# A nanobody against 3-dehydroquinate dehydratase

The target was 3-dehydroquinate dehydratase, an enzyme that removes water from 3-dehydroquinate.

Target sequence: MARVFVLNGVNLGALGTRRPEVYGTLTLGDIERRLRERFPKVGFEFRQTDYEGEMVGFVHEARESDGIVINPGAWTHYSYALHDALEAVEGVPKVEVHLSNVHAREPWRRHSVISPAVEAVVAGMGPYGYEVAVGYVLGRSEARRGDPPEVNP

Starting nanobody: QVQLQESGGGLVQAGGSLRLSCTTSGFTSSIAVVSWFRQAPGEEREFVGAIRLSSGSTYYADSVKGRFTISRDNAKNTFYLQMNSLKTEDTAVYYCAALDPYAGDDGGKYYWGQGTQVTVSS

Backbone model:
Amino acid sequence: MARVFVLNGVNLGALGTRRPEVYGTLTLGDIERRLRERFPKVGFEFRQTDYEGEMVGFVHEARESDGIVINPGAWTHYSYALHDALEAVEGVPKVEVHLSNVHAREPWRRHSVISPAVEAVVAGMGPYGYEVAVGYVLGRSEARRGDPPEVNP
Amino acid sequence: QVQLQESGGGLVQAGGSLRLSCTTSGFTSSIAVVSWFRQAPGEEREFVGAIRLSSGSTYYADSVKGRFTISRDNAKNTFYLQMNSLKTEDTAVYYCAALDPYAGDDGGKYYWGQGTQVTVSS
């Protein structure tokens, strides 16, 4: 069973009540429900914290997982602690997710200290971006484990 | 109210130095970072560098690394951007800004100063 960490950083616990014109009304609970429905055989670890040190701890815990999907929130712009934690986790595919298209908003939103520590960034797909990111890390993890391709009997 | 005001801009010859000041008031304990941005004519505002308030750690955009230094005074009400070895490409309006990662949306909220013009002549 693949094990995937889905990590949400500072302030993302308020999703669904804050800035609905940007994010809509979906909650992290709604995102979790959609992921479990779409990937019913994945062992998900859903974590949210407003505490940077706790997030660093979650990233270290994920070093034995099959993938990390992370929305860092505002830590995107300044958390070198999170950058270093992600970089230190080797051999695990990592994807950064943003709900909004940070490239179509205020210029400061494009500045990320996190993106050099991950292998892909998904932005502007709203909650669907998590599904895309999970699908990506699962495919990368299967390839690394050397799973044989499906063959006709 | 979180307020920031830049000063110290002006005209300087290429290769010269200039120090900008950012005077602040009304910071809450949730302000994590003070950042400098700049905006050249016809371009979008771009990141220059930042100082983490909790640790004093600084970091810089590649284009200014080694030439610019951010510091904070002992009273913690004023931040500085020391700019050395200035190039004509550094000509821009410079802004200081404070980031509250707990305010606004998932990117946080920046509180902005009014900006100060730096002009580097050849």

The site spanned helices and loops, offering aromatic side chains (Y23, Y78, Y80, W108) and a group of arginines (R105, R109, R110). Residues are numbered sequentially along each chain, not by an antibody scheme. Every structure and binding outcome here was predicted rather than measured. Each step altered the template, meaning the best design so far.

## CDR3 and its neighbors on the target

Step 1, P101L, replaced a binder proline resting against target V10 and Y78. When it was introduced, predicted binding became far looser. No reliable pose emerged; proline's rigid ring may have held CDR3 in shape.

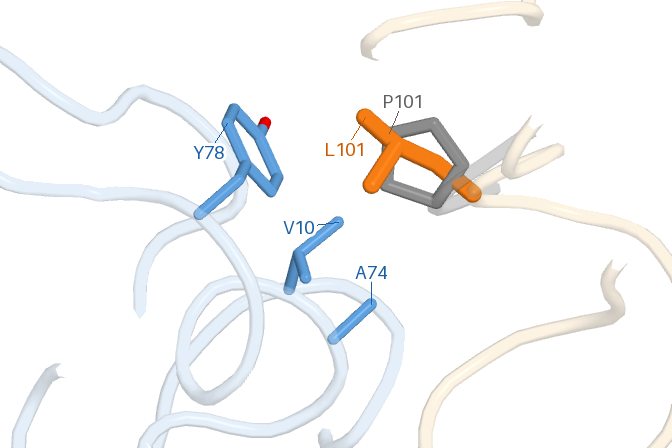
P101L beside target V10, A74 and Y78, with the old side chain gray, the new one orange and target residues blue. Only one of the repeated predictions is pictured each time, with dashes for its possible hydrogen bonds; the discussion ignores those that don't recur across predictions.

Step 2, L99I, changed a binder leucine that touched target Y78. The substitution was expected to weaken binding greatly. The nanobody could not be placed with confidence, suggesting that side-chain shape mattered here beyond hydrophobicity.

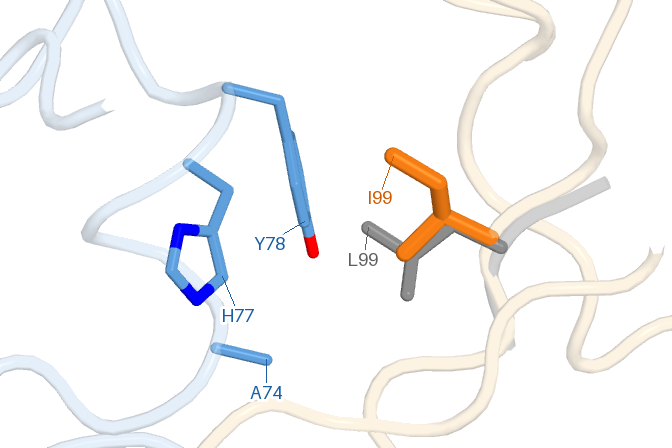
L99I beside target A74, H77 and Y78.

Step 3 combined D105R and Y110D. Binder D105 had touched target Y23 and formed salt bridges with R105 and R109, while binder Y110 lay against target W108. Through this pair, modelled affinity fell steeply. The pose was uncertain. An arginine facing arginines would plausibly be repelled, but losing the tyrosine ring could also have contributed.

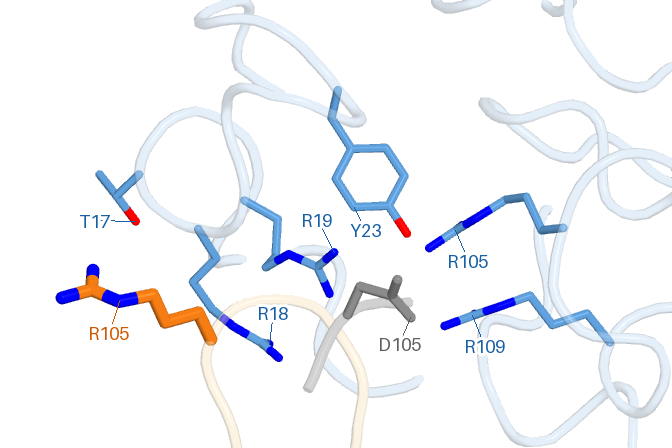
D105R laid onto the earlier pose, near target Y23, R105 and R109.

Step 4, G104W, replaced a glycine whose backbone hydrogen-bonded to target R18. As a variant of the template, it was predicted to be a much weaker binder. No dependable pose was found, perhaps because the loop could not accommodate an indole.

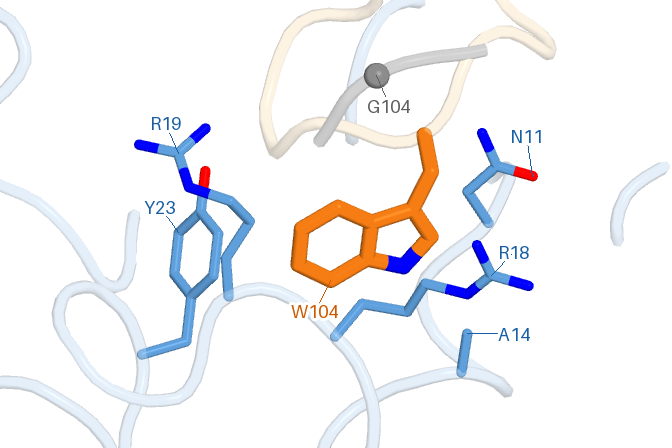
G104W beside target N11, R18 and Y23.

Step 5, Y102E, changed a tyrosine that touched target V10 and hydrogen-bonded to N11 and D50. It was computed to be roughly neutral for binding and was not kept. Glutamate traded those contacts for a backbone hydrogen bond to target R18, which may have compensated.

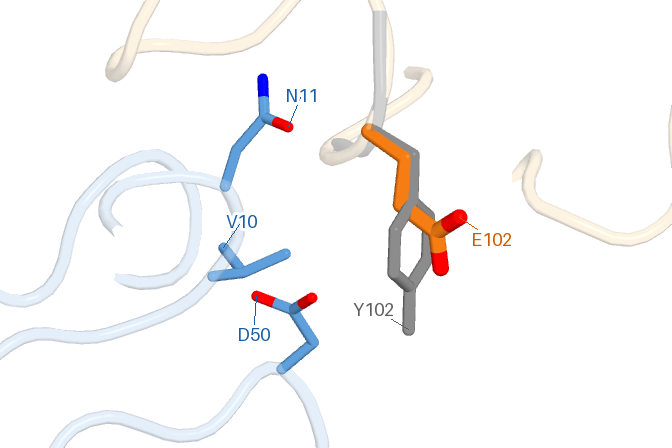
Y102E beside target V10, N11 and D50.

Step 6, L99W, returned to the binder leucine on target Y78. With tryptophan introduced, modelled binding was much looser. No convincing pose remained. Together with the isoleucine result, this suggested a space fitted to leucine's size and branching.

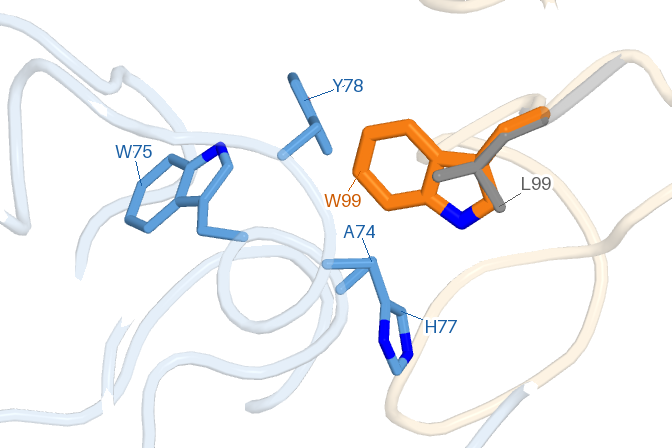
L99W laid onto the earlier pose, near target W75, H77 and Y78.

Step 7, Y102F, removed the hydroxyl from the tyrosine that met target V10, N11 and D50. It was expected to improve binding and became the template. Phenylalanine lost the hydrogen bond to D50, kept its backbone bond to N11 and nestled against all three residues. The ring probably seated better without the hydroxyl.

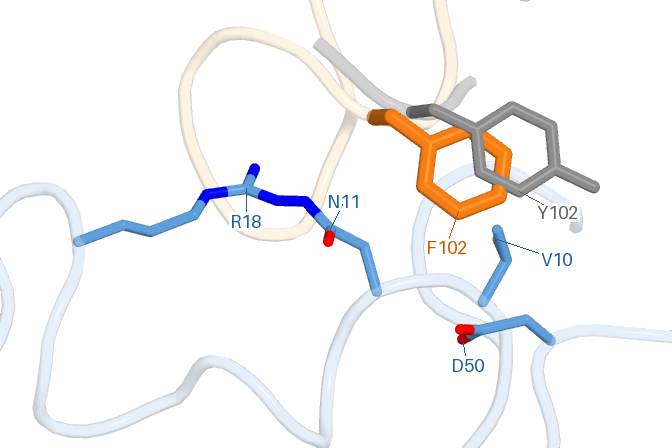
Y102F beside target V10, N11 and D50.

## CDR2 at target Y80

Step 8, Y59L, replaced a binder tyrosine lying against target Y80. Through this substitution, predicted affinity dropped sharply. The complex had no trustworthy pose; leucine may have been a poor stand-in for a broad aromatic face.

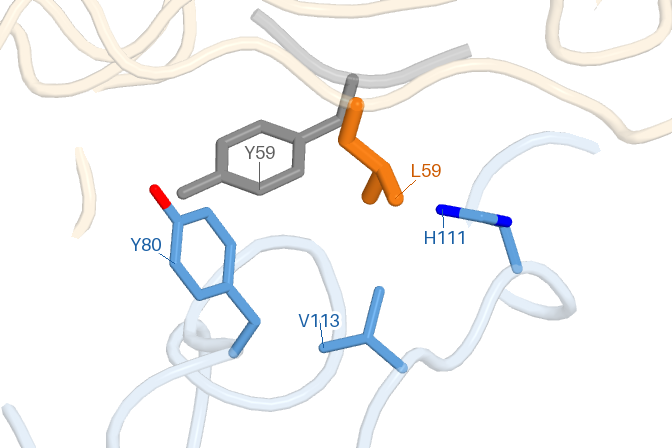
Y59L beside target Y80, H111 and V113.

## The middle of CDR3

Step 9, F102D, exchanged the ring that touched target V10, N11 and D50. This variant was modelled as a far weaker binder than the template. Its placement was unresolved. Since glutamate had been tolerated in place of tyrosine, charge alone seemed an insufficient explanation; the shorter aspartate may have held its carboxylate too near target D50.

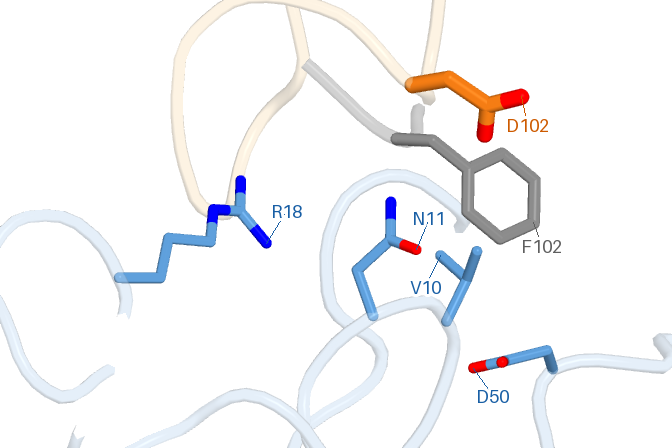
F102D beside target V10, N11 and D50.

Step 10, G104S, added a small side chain to the glycine bonded to target R18. It was predicted to be strongly unfavorable for binding. Serine's backbone bonded to target N11 instead. Binder D106 and G108 gained backbone bonds to target R109, but binder D105 lost its links to target R18 and R105, and binder L99 left target H77. As with tryptophan, the loop seemed to need glycine's compactness or flexibility.

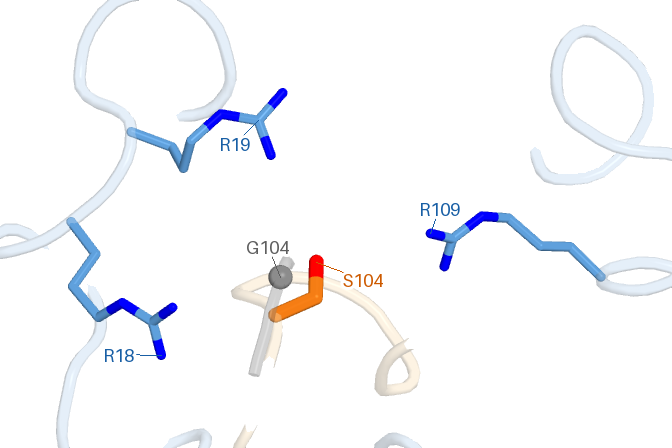
G104S beside target R18, R19 and R109.

Step 11, G107F, changed a glycine with a backbone hydrogen bond to target H77. Once the ring was introduced, computed binding was far looser. Phenylalanine kept that bond and pressed against target T76, H77, H98 and V102, so the contacts did not explain the loss.

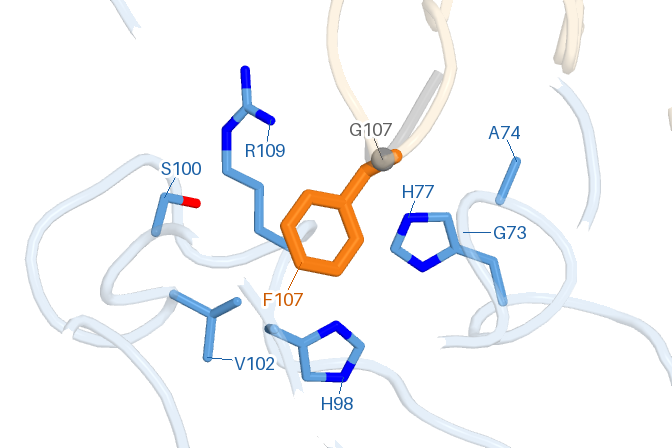
G107F beside target H77, H98 and V102.

Step 12, G107M, replaced the same glycine bonded to target H77. It was expected to strengthen binding and was carried forward. Methionine retained the bond and reached target T76, H77, H98, V102 and W108. Its flexible chain probably adapted to a pocket that a rigid ring could fill only with strain.

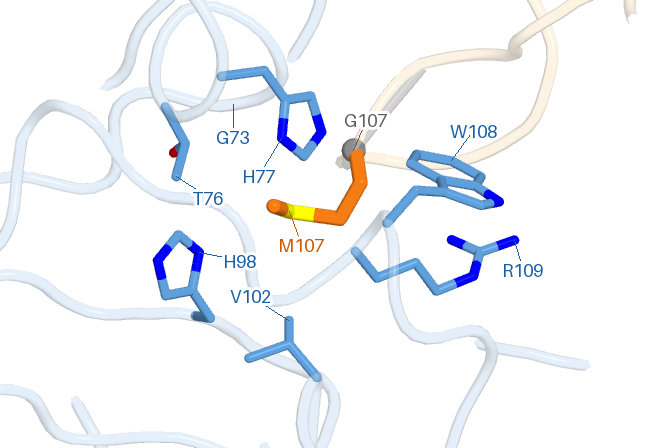
G107M beside target T76, H77, H98, V102 and W108.

Step 13 paired D105N with Y110R. Binder D105 had contacted target R18 and Y23 and bridged to R105 and R109; binder Y110 had touched target W108. Through these substitutions, predicted affinity fell a long way. No pose was credible. Lost charge pairing, lost aromatic packing or both could have been responsible.

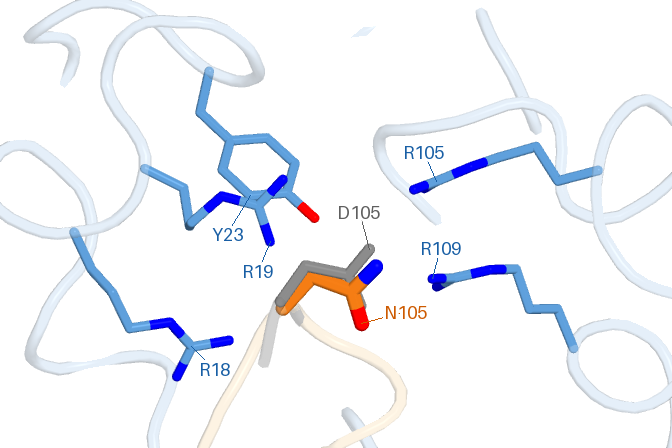
D105N laid onto the earlier pose, near target R18, Y23, R105 and R109.

## CDR2 near target Y78 and Y80

Step 14 combined R52L and S54R. Binder R52 had formed a salt bridge with target E52 and touched Y78, whereas binder S54 had no lasting contact. The variant was a stronger predicted binder and became the template. Binder L52 now leaned on target Y80, and R54 found no steady partner. Binder F102 and G104 lost backbone bonds to target N11 and R18, respectively, and binder D105 left target Y23. Hydrophobic packing may have outweighed these losses, but neither substitution was tested alone.

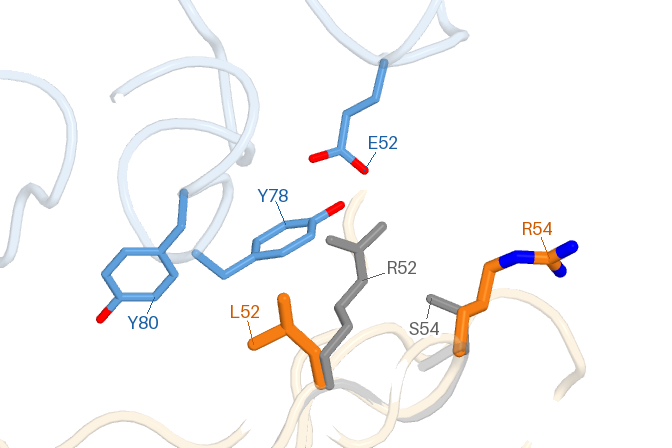
R52L and S54R with target E52, Y78 and Y80.

## CDR3 and the flanking loops

Step 15, D106M, replaced an aspartate that only grazed target L12, Y23, G73, A74 and L99. It was computed to be unfavorable for binding. Methionine contacted target L12, A14, R18 and Y23, with a backbone bond to Y23, while binder D105 gained links to target R19 and Y23. These added contacts left the decline unexplained.

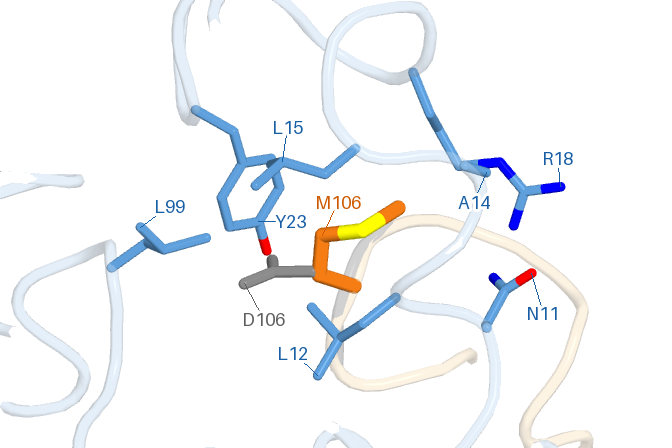
D106M beside target L12, A14, R18 and Y23.

Step 16 joined Y59L, at the tyrosine on target Y80, with D105L, at the aspartate bridging target R105 and R109. When both were introduced, predicted binding loosened greatly. Binder L59 still touched target Y80, and binder L105 met target N11, A14, L15 and Y23. New hydrogen bonds elsewhere in CDR3 may not have repaid the lost salt bridges, although Y59L alone had already been costly.

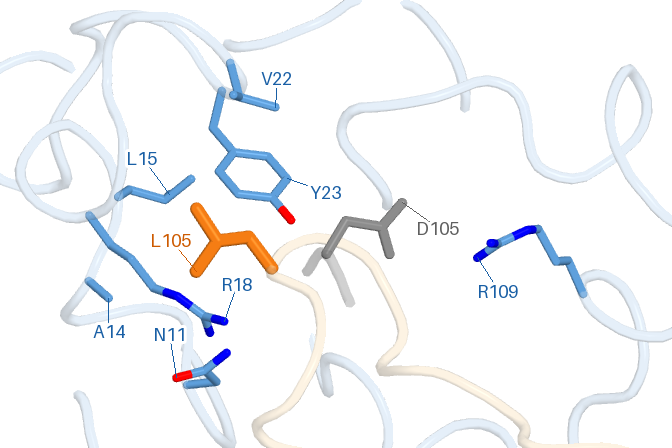
D105L beside target N11, A14, L15 and Y23.

Step 17 combined A32V, at a CDR1 alanine touching target Y78, with D105Y, at the same salt-bridging aspartate. The pair was expected to weaken binding severely. Valine stayed on Y78, while tyrosine lay against target L15 and Y23. Binder D106 took up a salt bridge to target R105, and CDR3 regained backbone bonds to target N11 and R18. Losing the aspartate was again a plausible cause, though valine's bulk could not be excluded.

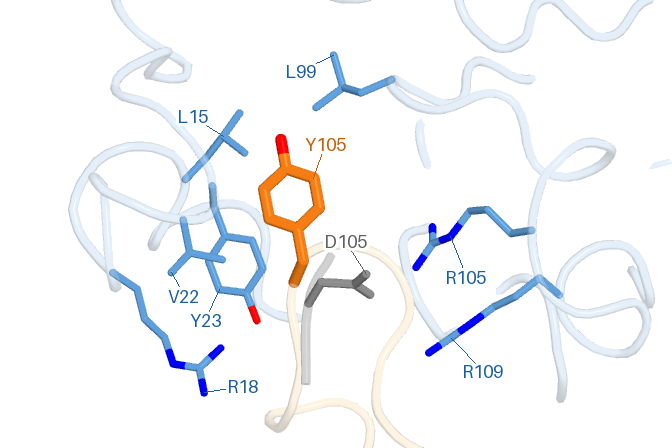
D105Y beside target L15, Y23, R105 and R109.

Step 18 paired M107G with G108P. Binder M107 had touched target T76, V102 and R109 and bonded to H77, while binder G108 brushed target A74 and W108. Through this pair, modelled affinity dropped steeply. No reliable pose resulted. Emptying the pocket probably undid methionine's benefit, and proline may also have distorted the loop.

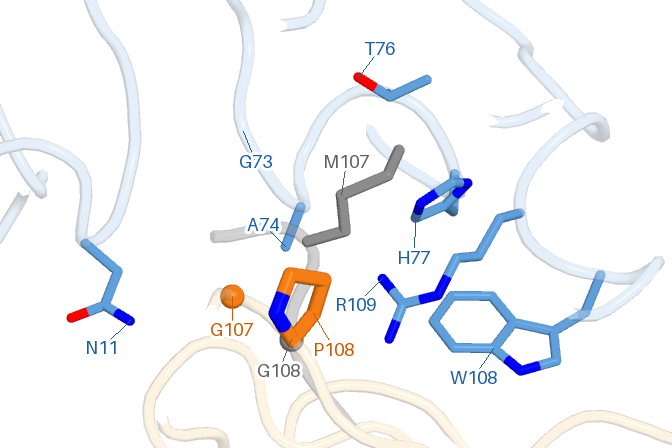
M107G and G108P beside target A74, T76, H77, W108 and R109.

## The whole interface

The best design came from step 14 and carried R52L, S54R, Y102F and G107M. It was predicted to bind far better than the starting nanobody, with a confidently modelled interface.

Final sequence: QVQLQESGGGLVQAGGSLRLSCTTSGFTSSIAVVSWFRQAPGEEREFVGAILLRSGSTYYADSVKGRFTISRDNAKNTFYLQMNSLKTEDTAVYYCAALDPFAGDDMGKYYWGQGTQVTVSS

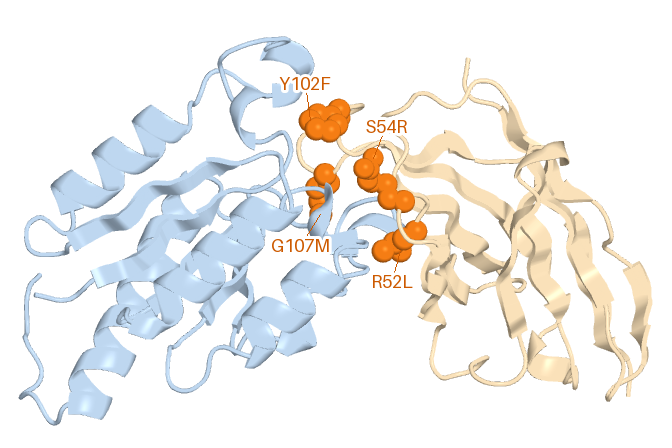
The final complex, with the target pale blue, the binder pale orange and the side chains changed from the start as orange spheres.

In the binder's CDR3, the predictions favored leucine at 99 and proline at 101 against target Y78, phenylalanine at 102 against target V10, glycine at 104, and flexible methionine at 107 beside target T76 and V102. They also favored keeping aspartate at 106, and at 105 opposite target R105 and R109, although D105 was never changed alone.

In CDR2, they favored tyrosine at 59 and the L52/R54 pair, with Y59 and L52 meeting target Y80. Binder A32 and V33 covered target Y78, binder F37, Y110 and W112 gathered around target W108, and binder E44 and F47 met target R110 and H111, though none of these was tested individually.

The predictions argued against reshaping binder positions 99 and 101, adding a side chain at 104, placing aspartate at 102 or a rigid ring at 107, and trading the loop's aspartates for hydrophobic residues. Extra contacts alone did not ensure tighter predicted binding.